# Swaps in a minibinder against a thioredoxin-like protein

The target is a bacterial thioredoxin-like fold domain-containing protein.

Target sequence: MDTVSYPHKEVIEFINSSLIPLRARSDAQPLATDFNLKWTPTLIILDTEGKEHHRTVGFLSPEELIPSLLLGIAKVHFDLNAFKEALSYMEKILSDFPKSSMAPEAIYLKGVCQYKDTKNPKGLKEAYEQLQAKYPENEWTKRAYPYRLL

Starting binder: NDDDDPNSDAFRARQKRRRTPMLPFVKTLIKAYKEGKMGKEELRELAKFAMEEWGPALKYATDDDEDKELMADIRELLRLLAQ

A model of the two together, with the target as the first chain:
Amino acid sequence: MDTVSYPHKEVIEFINSSLIPLRARSDAQPLATDFNLKWTPTLIILDTEGKEHHRTVGFLSPEELIPSLLLGIAKVHFDLNAFKEALSYMEKILSDFPKSSMAPEAIYLKGVCQYKDTKNPKGLKEAYEQLQAKYPENEWTKRAYPYRLL
Amino acid sequence: NDDDDPNSDAFRARQKRRRTPMLPFVKTLIKAYKEGKMGKEELRELAKFAMEEWGPALKYATDDDEDKELMADIRELLRLLAQ
Repeated sequence: MDTVSYPHKEVIEFINSSLIPLRARSDAQPLATDFNLKWTPTLIILDTEGKEHHRTVGFLSPEELIPSLLLGIAKVHFDLNAFKEALSYMEKILSDFPKSSMAPEAIYLKGVCQYKDTKNPKGLKEAYEQLQAKYPENEWTKRAYPYRLL
Repeated sequence: NDDDDPNSDAFRARQKRRRTPMLPFVKTLIKAYKEGKMGKEELRELAKFAMEEWGPALKYATDDDEDKELMADIRELLRLLAQ
């Protein structure tokens, strides 16, 4: 299985409106070698220069796939210093997919984006407070623990 | 896997994202210690936590202004701990 196919109409519409989809088999050279593809299905988010910013391995339900794609797009914007755009994608994950397994990371990265956008670490502390309230045992909450001091 | 290749742009971007919050944390520690709101033992414990959390990402710091500022603040933190 070289790429992931998600026939759900809402997923297809999201992909076509937000991304330029590419499909490759895991044994296709040189793409498999260049991207180190070992486990399929694999989904990779690239910027317009072909640089990878996000990857998932394995099947995701539609309810997890869309938030995963949104997170990948947010990371592209983050890495390009477009922090207001990255924030909007993270807020969309939290608004539309609050039960997704991506939601804790979205809260965390939103805090990082707010810090980068404003130079004010207040967003990091708020991320910890939200994580502790909603996901007290989550790994992202443990990573955010020092932000309580900010 | 690009996540494990230290020469890949994806790996380096992930490390930069990971270390990004370290700068405000270290600044907060230095400020609290210099203002007398934190003792040296607590400063040492929090500095140890910071190095455990962010130390792996520091190996990939670059010469950009943010990383230079981070490394300068880490040196100041270490100087305070050595006194």

All structures and effects on binding here are computed, not measured, and reflect a prediction model's view of the interface.

## Proline 24 to valine

Problem: The starting binder is the first reference. What happens when its first helix has proline 24 swapped to valine?

Solution: Predicted affinity decreases sharply, and the swap is dropped. Pro24 rests against the target's Tyr115 and Pro121. Valine keeps Tyr115 and trades Pro121 for Leu124 and Tyr147 as the binder shifts. These contacts alone do not explain the loss.

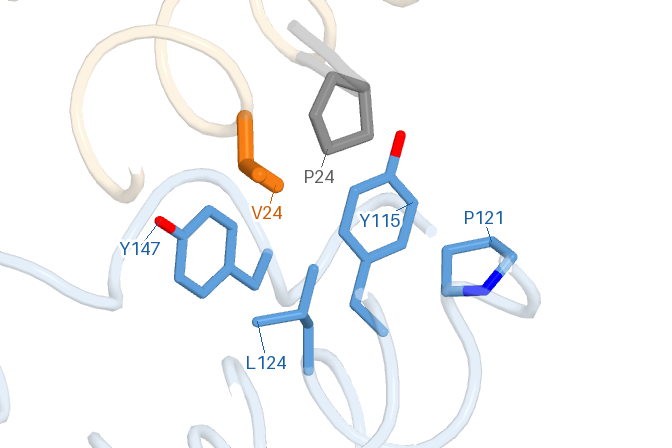
Proline 24 to valine, with the old side chain gray, the new one orange, and target Tyr115, Pro121, Leu124 and Tyr147 blue. In every panel, a dashed line is a polar contact in that particular model; a bond that most other predictions lack is treated as absent in the text.

## Proline 24 to isoleucine

Problem: How does proline 24 to isoleucine fare?

Solution: This is a better predicted binder and becomes the reference. Isoleucine meets the target's Val112, Tyr115, Leu124 and Tyr147. The binder shifts, bringing its Pro21, Phe25 and Thr28 against target Tyr108, Arg143 and Pro146, respectively. One carbon larger than valine, isoleucine may fill this hydrophobic patch more completely.

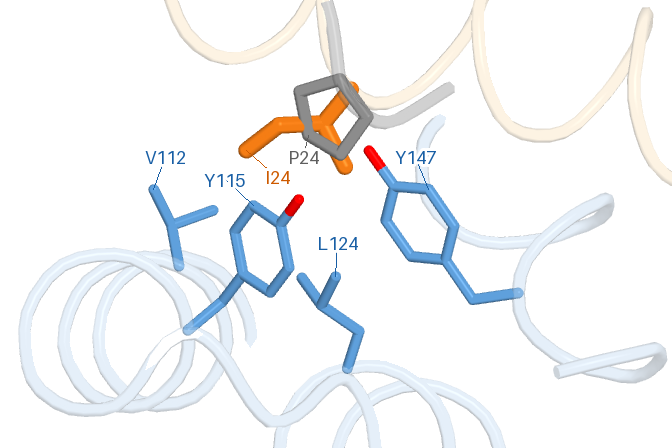
Proline 24 to isoleucine beside target Val112, Tyr115, Leu124 and Tyr147, with the old binder overlaid on the new pose.

## Isoleucine 24 to glutamine

Problem: What does swapping isoleucine 24 to glutamine do?

Solution: By the model, the design is far less likely to bind, so isoleucine stays. The variant cannot be placed reliably on the target. A polar amide probably suits the oily surface around target Val112 and Leu124 poorly.

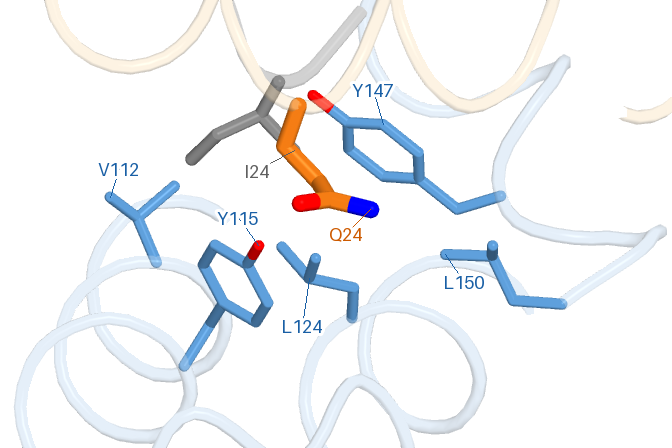
Isoleucine 24 to glutamine, overlaid on the earlier pose, near target Val112, Tyr115, Leu124 and Tyr147.

## Isoleucine 24 to phenylalanine

Problem: What about isoleucine 24 to phenylalanine?

Solution: The swap is computed to be strongly unfavorable and is discarded. The ring keeps target Val112, Tyr115 and Tyr147 but exchanges Leu124 for Lys116, which the binder's Thr20 no longer touches. Since valine also does badly, shape seems to matter here as well as hydrophobicity.

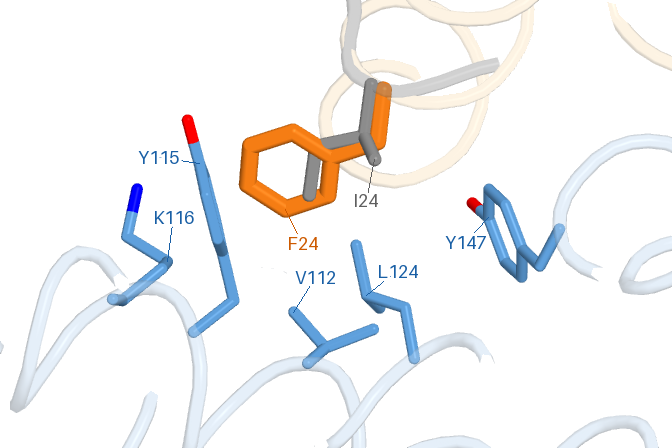
Isoleucine 24 to phenylalanine among target Val112, Tyr115, Lys116, Leu124 and Tyr147.

## Leucine 46 to threonine

Problem: In the binder's second helix, what follows from leucine 46 to threonine?

Solution: The result is a much poorer predicted binder, and leucine remains. Leu46 lies against target Tyr145, whereas threonine only grazes target Leu149. The binder's Phe25 and Trp54 also lose touch with target Arg143. The shorter, more polar side chain probably cannot supply leucine's packing.

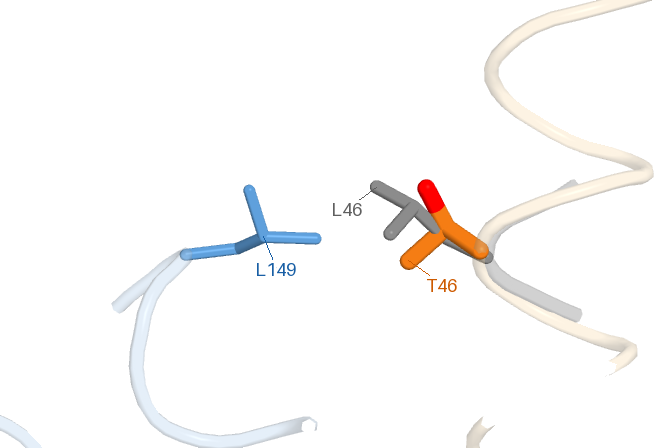
Leucine 46 to threonine near target Leu149, with the old binder overlaid on the new pose.

## Arginine 17 to glutamate

Problem: What is the effect of arginine 17 to glutamate in the binder's first helix?

Solution: Predicted affinity decreases steeply, so arginine is retained. Arg17 lies along target Lys75, Phe78 and Asp79, forming a salt bridge with Asp79 despite the nearby positive Lys75. Glutamate loses these contacts and puts a negative charge near Asp79, likely turning attraction into repulsion.

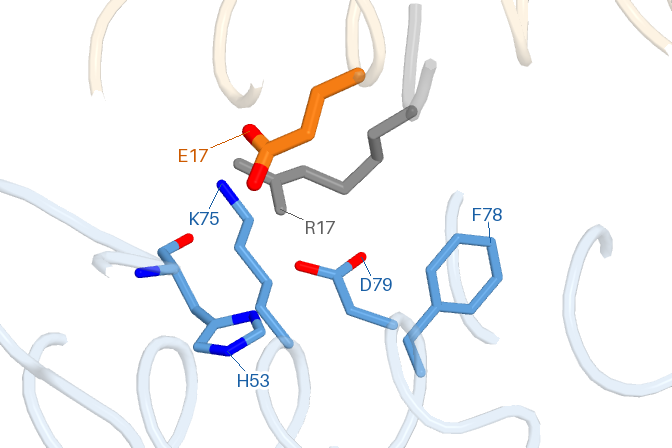
Arginine 17 to glutamate beside target His53, Lys75, Phe78 and Asp79.

## Aspartate 3 to glutamate

Problem: How does aspartate 3 to glutamate, in the binder's opening loop, compare?

Solution: Predicted affinity is about the same, and the reference stands. Asp3 sits near the similarly charged target Glu52, while glutamate finds no lasting partner. That repulsion apparently costs little.

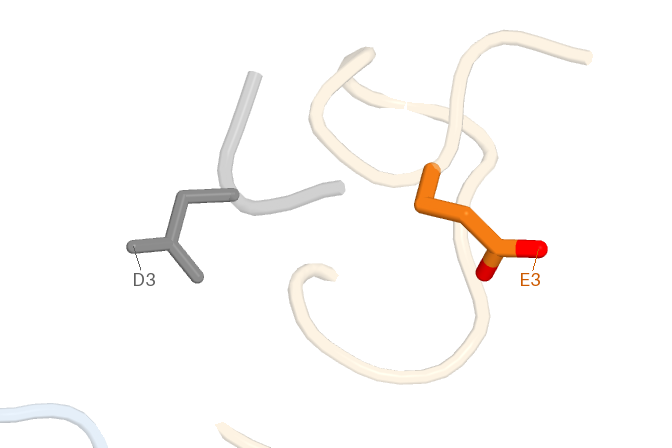
Aspartate 3 to glutamate, with the old binder overlaid on the new pose and no target residue near enough to draw.

## Aspartate 3 to asparagine

Problem: What comes of removing the charge by swapping aspartate 3 to asparagine?

Solution: The swap is predicted to be harmless but no real help, and is not kept. Asparagine touches target Glu52 and hydrogen bonds to it, replacing the like-charge pairing. A bond from a presumably flexible loop may be worth little in competition with water.

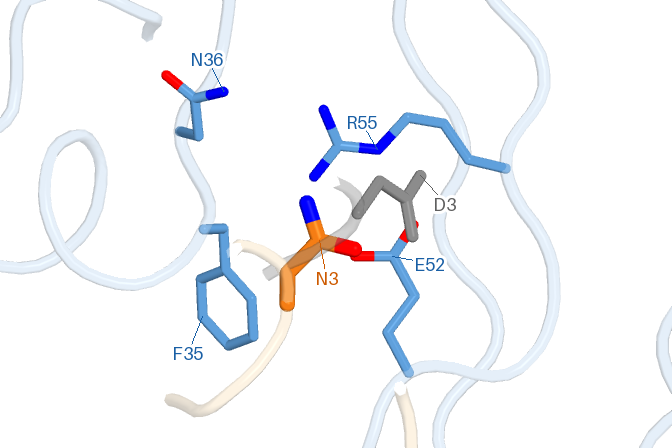
Aspartate 3 to asparagine near target Phe35, Asn36, Glu52 and Arg55, with the old binder overlaid on the new pose.

## Alanine 13 to asparagine

Problem: What does alanine 13 to asparagine do in the binder's first helix?

Solution: The model rates this design less likely to bind, so alanine stays. Asparagine keeps alanine's contact with target Asp79 and adds hydrogen bonds to target His53 and the Glu52 backbone. These may not repay the costs of stripping water from the amide and of asparagine's weaker helix preference.

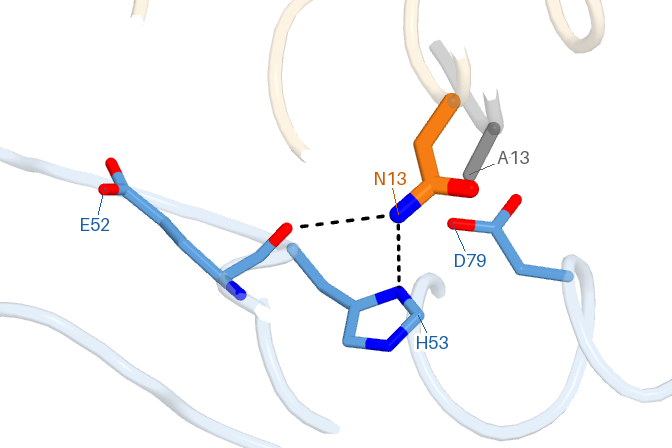
Alanine 13 to asparagine beside target Glu52, His53 and Asp79.

## Alanine 10 to phenylalanine

Problem: One helical turn earlier, how does alanine 10 to phenylalanine fare?

Solution: It is computed to be roughly neutral and is not carried forward. Alanine touches target Glu52, and the ring also reaches His54 and Arg55. This polar stretch of the target may offer little reward for hydrophobic bulk.

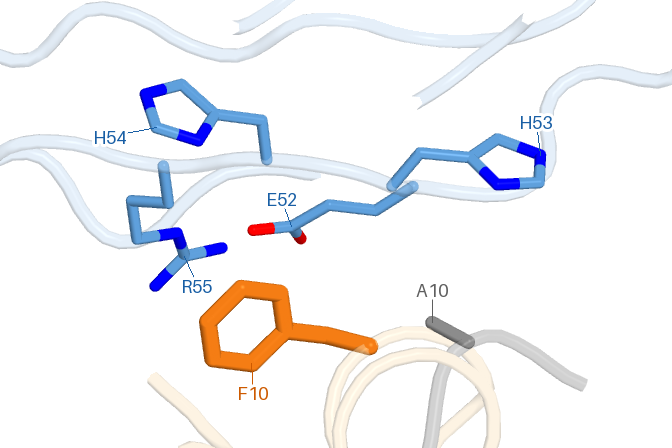
Alanine 10 to phenylalanine beside target Glu52, His53, His54 and Arg55.

## Phenylalanine 25 to leucine

Problem: What happens with phenylalanine 25 to leucine, also in the binder's first helix?

Solution: The swap is predicted to be very harmful and is dropped. Phe25 presses against target Arg143 and Pro146, whereas leucine meets Pro146 and Tyr147. The binder shifts, and its Ile24 loses target Leu124. The aromatic ring may help seat the whole helix.

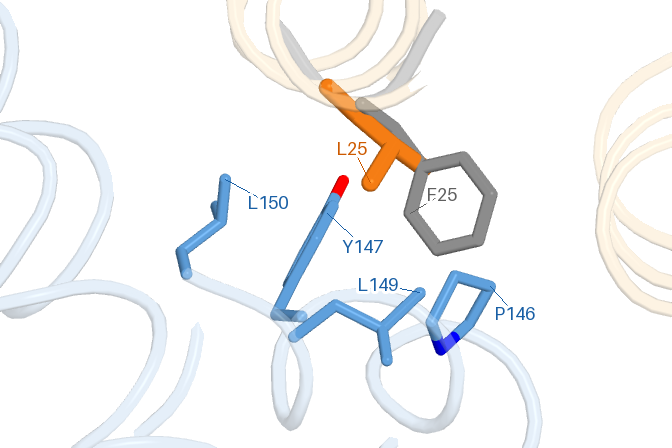
Phenylalanine 25 to leucine near target Pro146, Tyr147, Leu149 and Leu150, with the old binder overlaid on the new pose.

## Phenylalanine 49 to tryptophan

Problem: How does phenylalanine 49 to tryptophan, in the binder's second helix, turn out?

Solution: Predicted affinity decreases greatly, and phenylalanine remains. Both rings lie against target Lys142 and Arg143, so the contacts leave the difference unexplained.

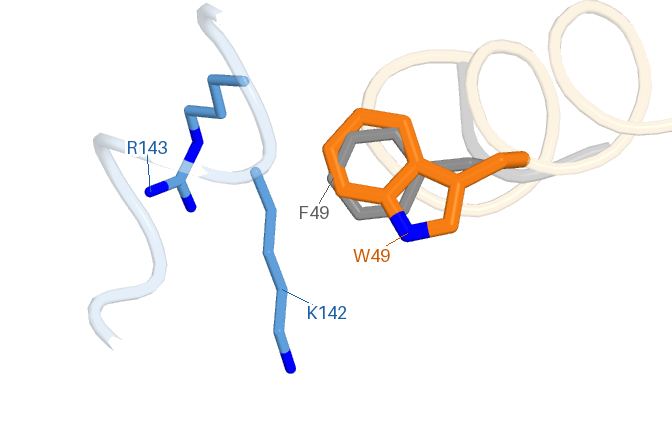
Phenylalanine 49 to tryptophan beside target Lys142 and Arg143.

## Asparagine 1 to tyrosine

Problem: At the binder's amino terminus, what does asparagine 1 to tyrosine do?

Solution: By the model, binding is about as likely as before, and the reference holds. Asn1 contacts target Arg55, while tyrosine merely brushes target Lys38. As with position 3, this suggests that the loop's tip contributes little.

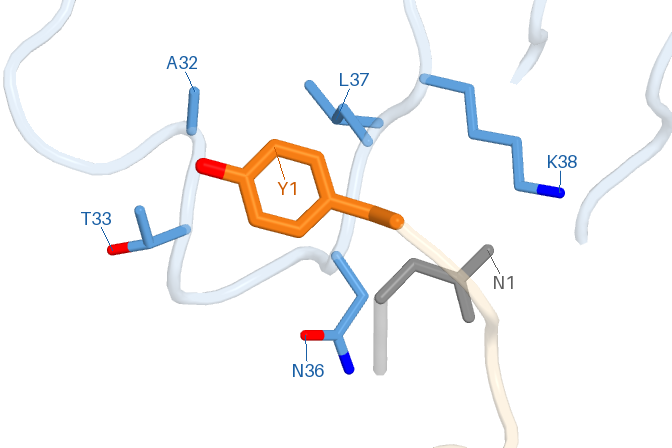
Asparagine 1 to tyrosine near target Asn36, Leu37 and Lys38, with the old binder overlaid on the new pose.

## Glutamate 53 to lysine

Problem: What follows from glutamate 53 to lysine, a charge reversal in the binder's second helix?

Solution: Predicted affinity hardly moves, so glutamate stays. Glu53 forms a salt bridge with target Arg143, and lysine forms one with target Glu139 instead. With both charges within reach, one pairing probably compensates for the other.

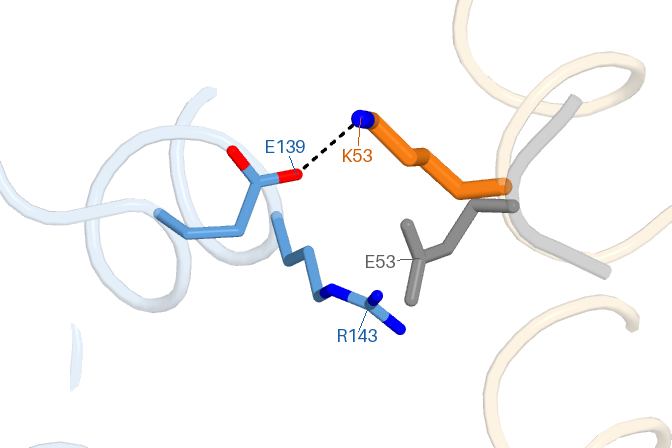
Glutamate 53 to lysine beside target Glu139 and Arg143.

## Threonine 28 to alanine

Problem: What is the effect of threonine 28 to alanine in the binder's first helix?

Solution: It gives a far poorer predicted binder and is discarded. Thr28 nestles against target Pro146, Tyr147 and Leu150, but alanine no longer reaches Pro146. Threonine's branched side chain may fill space that a methyl group leaves empty.

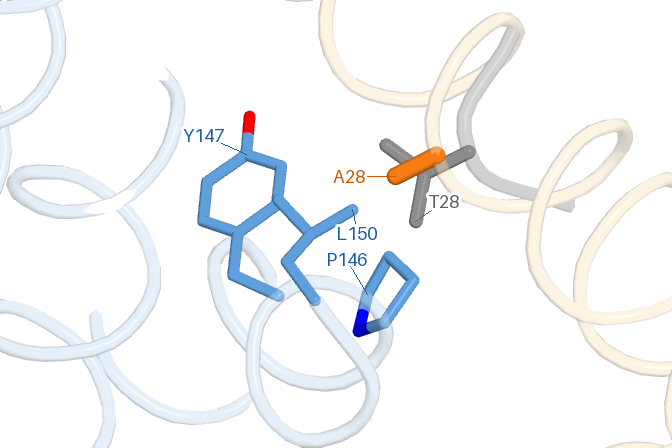
Threonine 28 to alanine beside target Pro146, Tyr147 and Leu150.

## Proline 21 to tyrosine

Problem: In the same helix, how does proline 21 to tyrosine compare?

Solution: Predicted affinity increases, and this design becomes the reference. Pro21 touches only target Tyr108, while tyrosine also reaches Leu109, Val112 and Trp140. Elsewhere, the binder's Met38 gains contact with target Leu149. The ring probably covers hydrophobic surface that proline leaves open, and removing proline may also steady the helix.

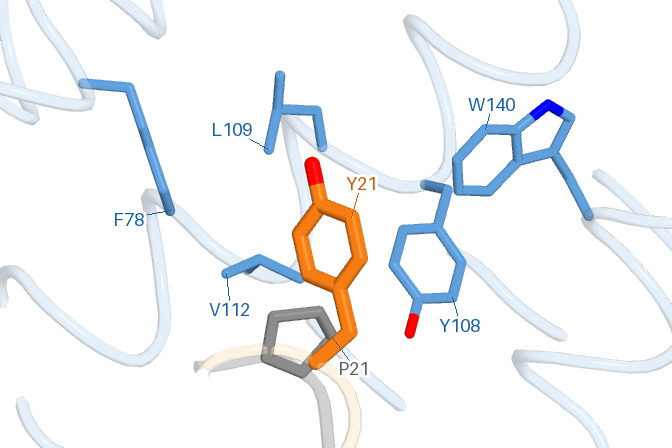
Proline 21 to tyrosine among target Phe78, Tyr108, Leu109, Val112 and Trp140.

## What this target wants from a binder

The best design combines proline 24 to isoleucine with proline 21 to tyrosine. It is a far better predicted binder than the start, with a confidently modelled interface.

Final binder: NDDDDPNSDAFRARQKRRRTYMLIFVKTLIKAYKEGKMGKEELRELAKFAMEEWGPALKYATDDDEDKELMADIRELLRLLAQ

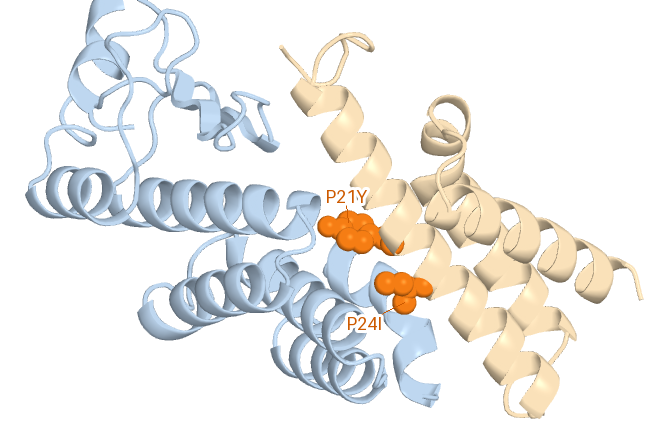
The final complex, with the target pale blue, the binder pale orange, and the swapped Tyr21 and Ile24 side chains as orange spheres.

The predictions favor a closely fitted, largely hydrophobic face on the binder's first helix. It has aromatic Tyr21 against target Tyr108 and Trp140, aliphatic Ile24 among target Val112, Tyr115, Leu124 and Tyr147, and aromatic Phe25 with branched Thr28 around target Pro146. They also favor the binder's positive Arg17 beside target Asp79, its Leu46 against target Tyr145, and its Phe49 along target Lys142 and Arg143.

By the model, the choices to avoid in the binder are proline, valine, glutamine or phenylalanine at 24, smaller side chains at 25, 28 or 46, tryptophan at 49, negative charge at 17, and asparagine at 13. The swaps tried at 1, 3, 10 and 53 make little predicted difference. Overall, the predictions reward fit on the target's hydrophobic helical surface more than extra hydrogen bonds at its edge.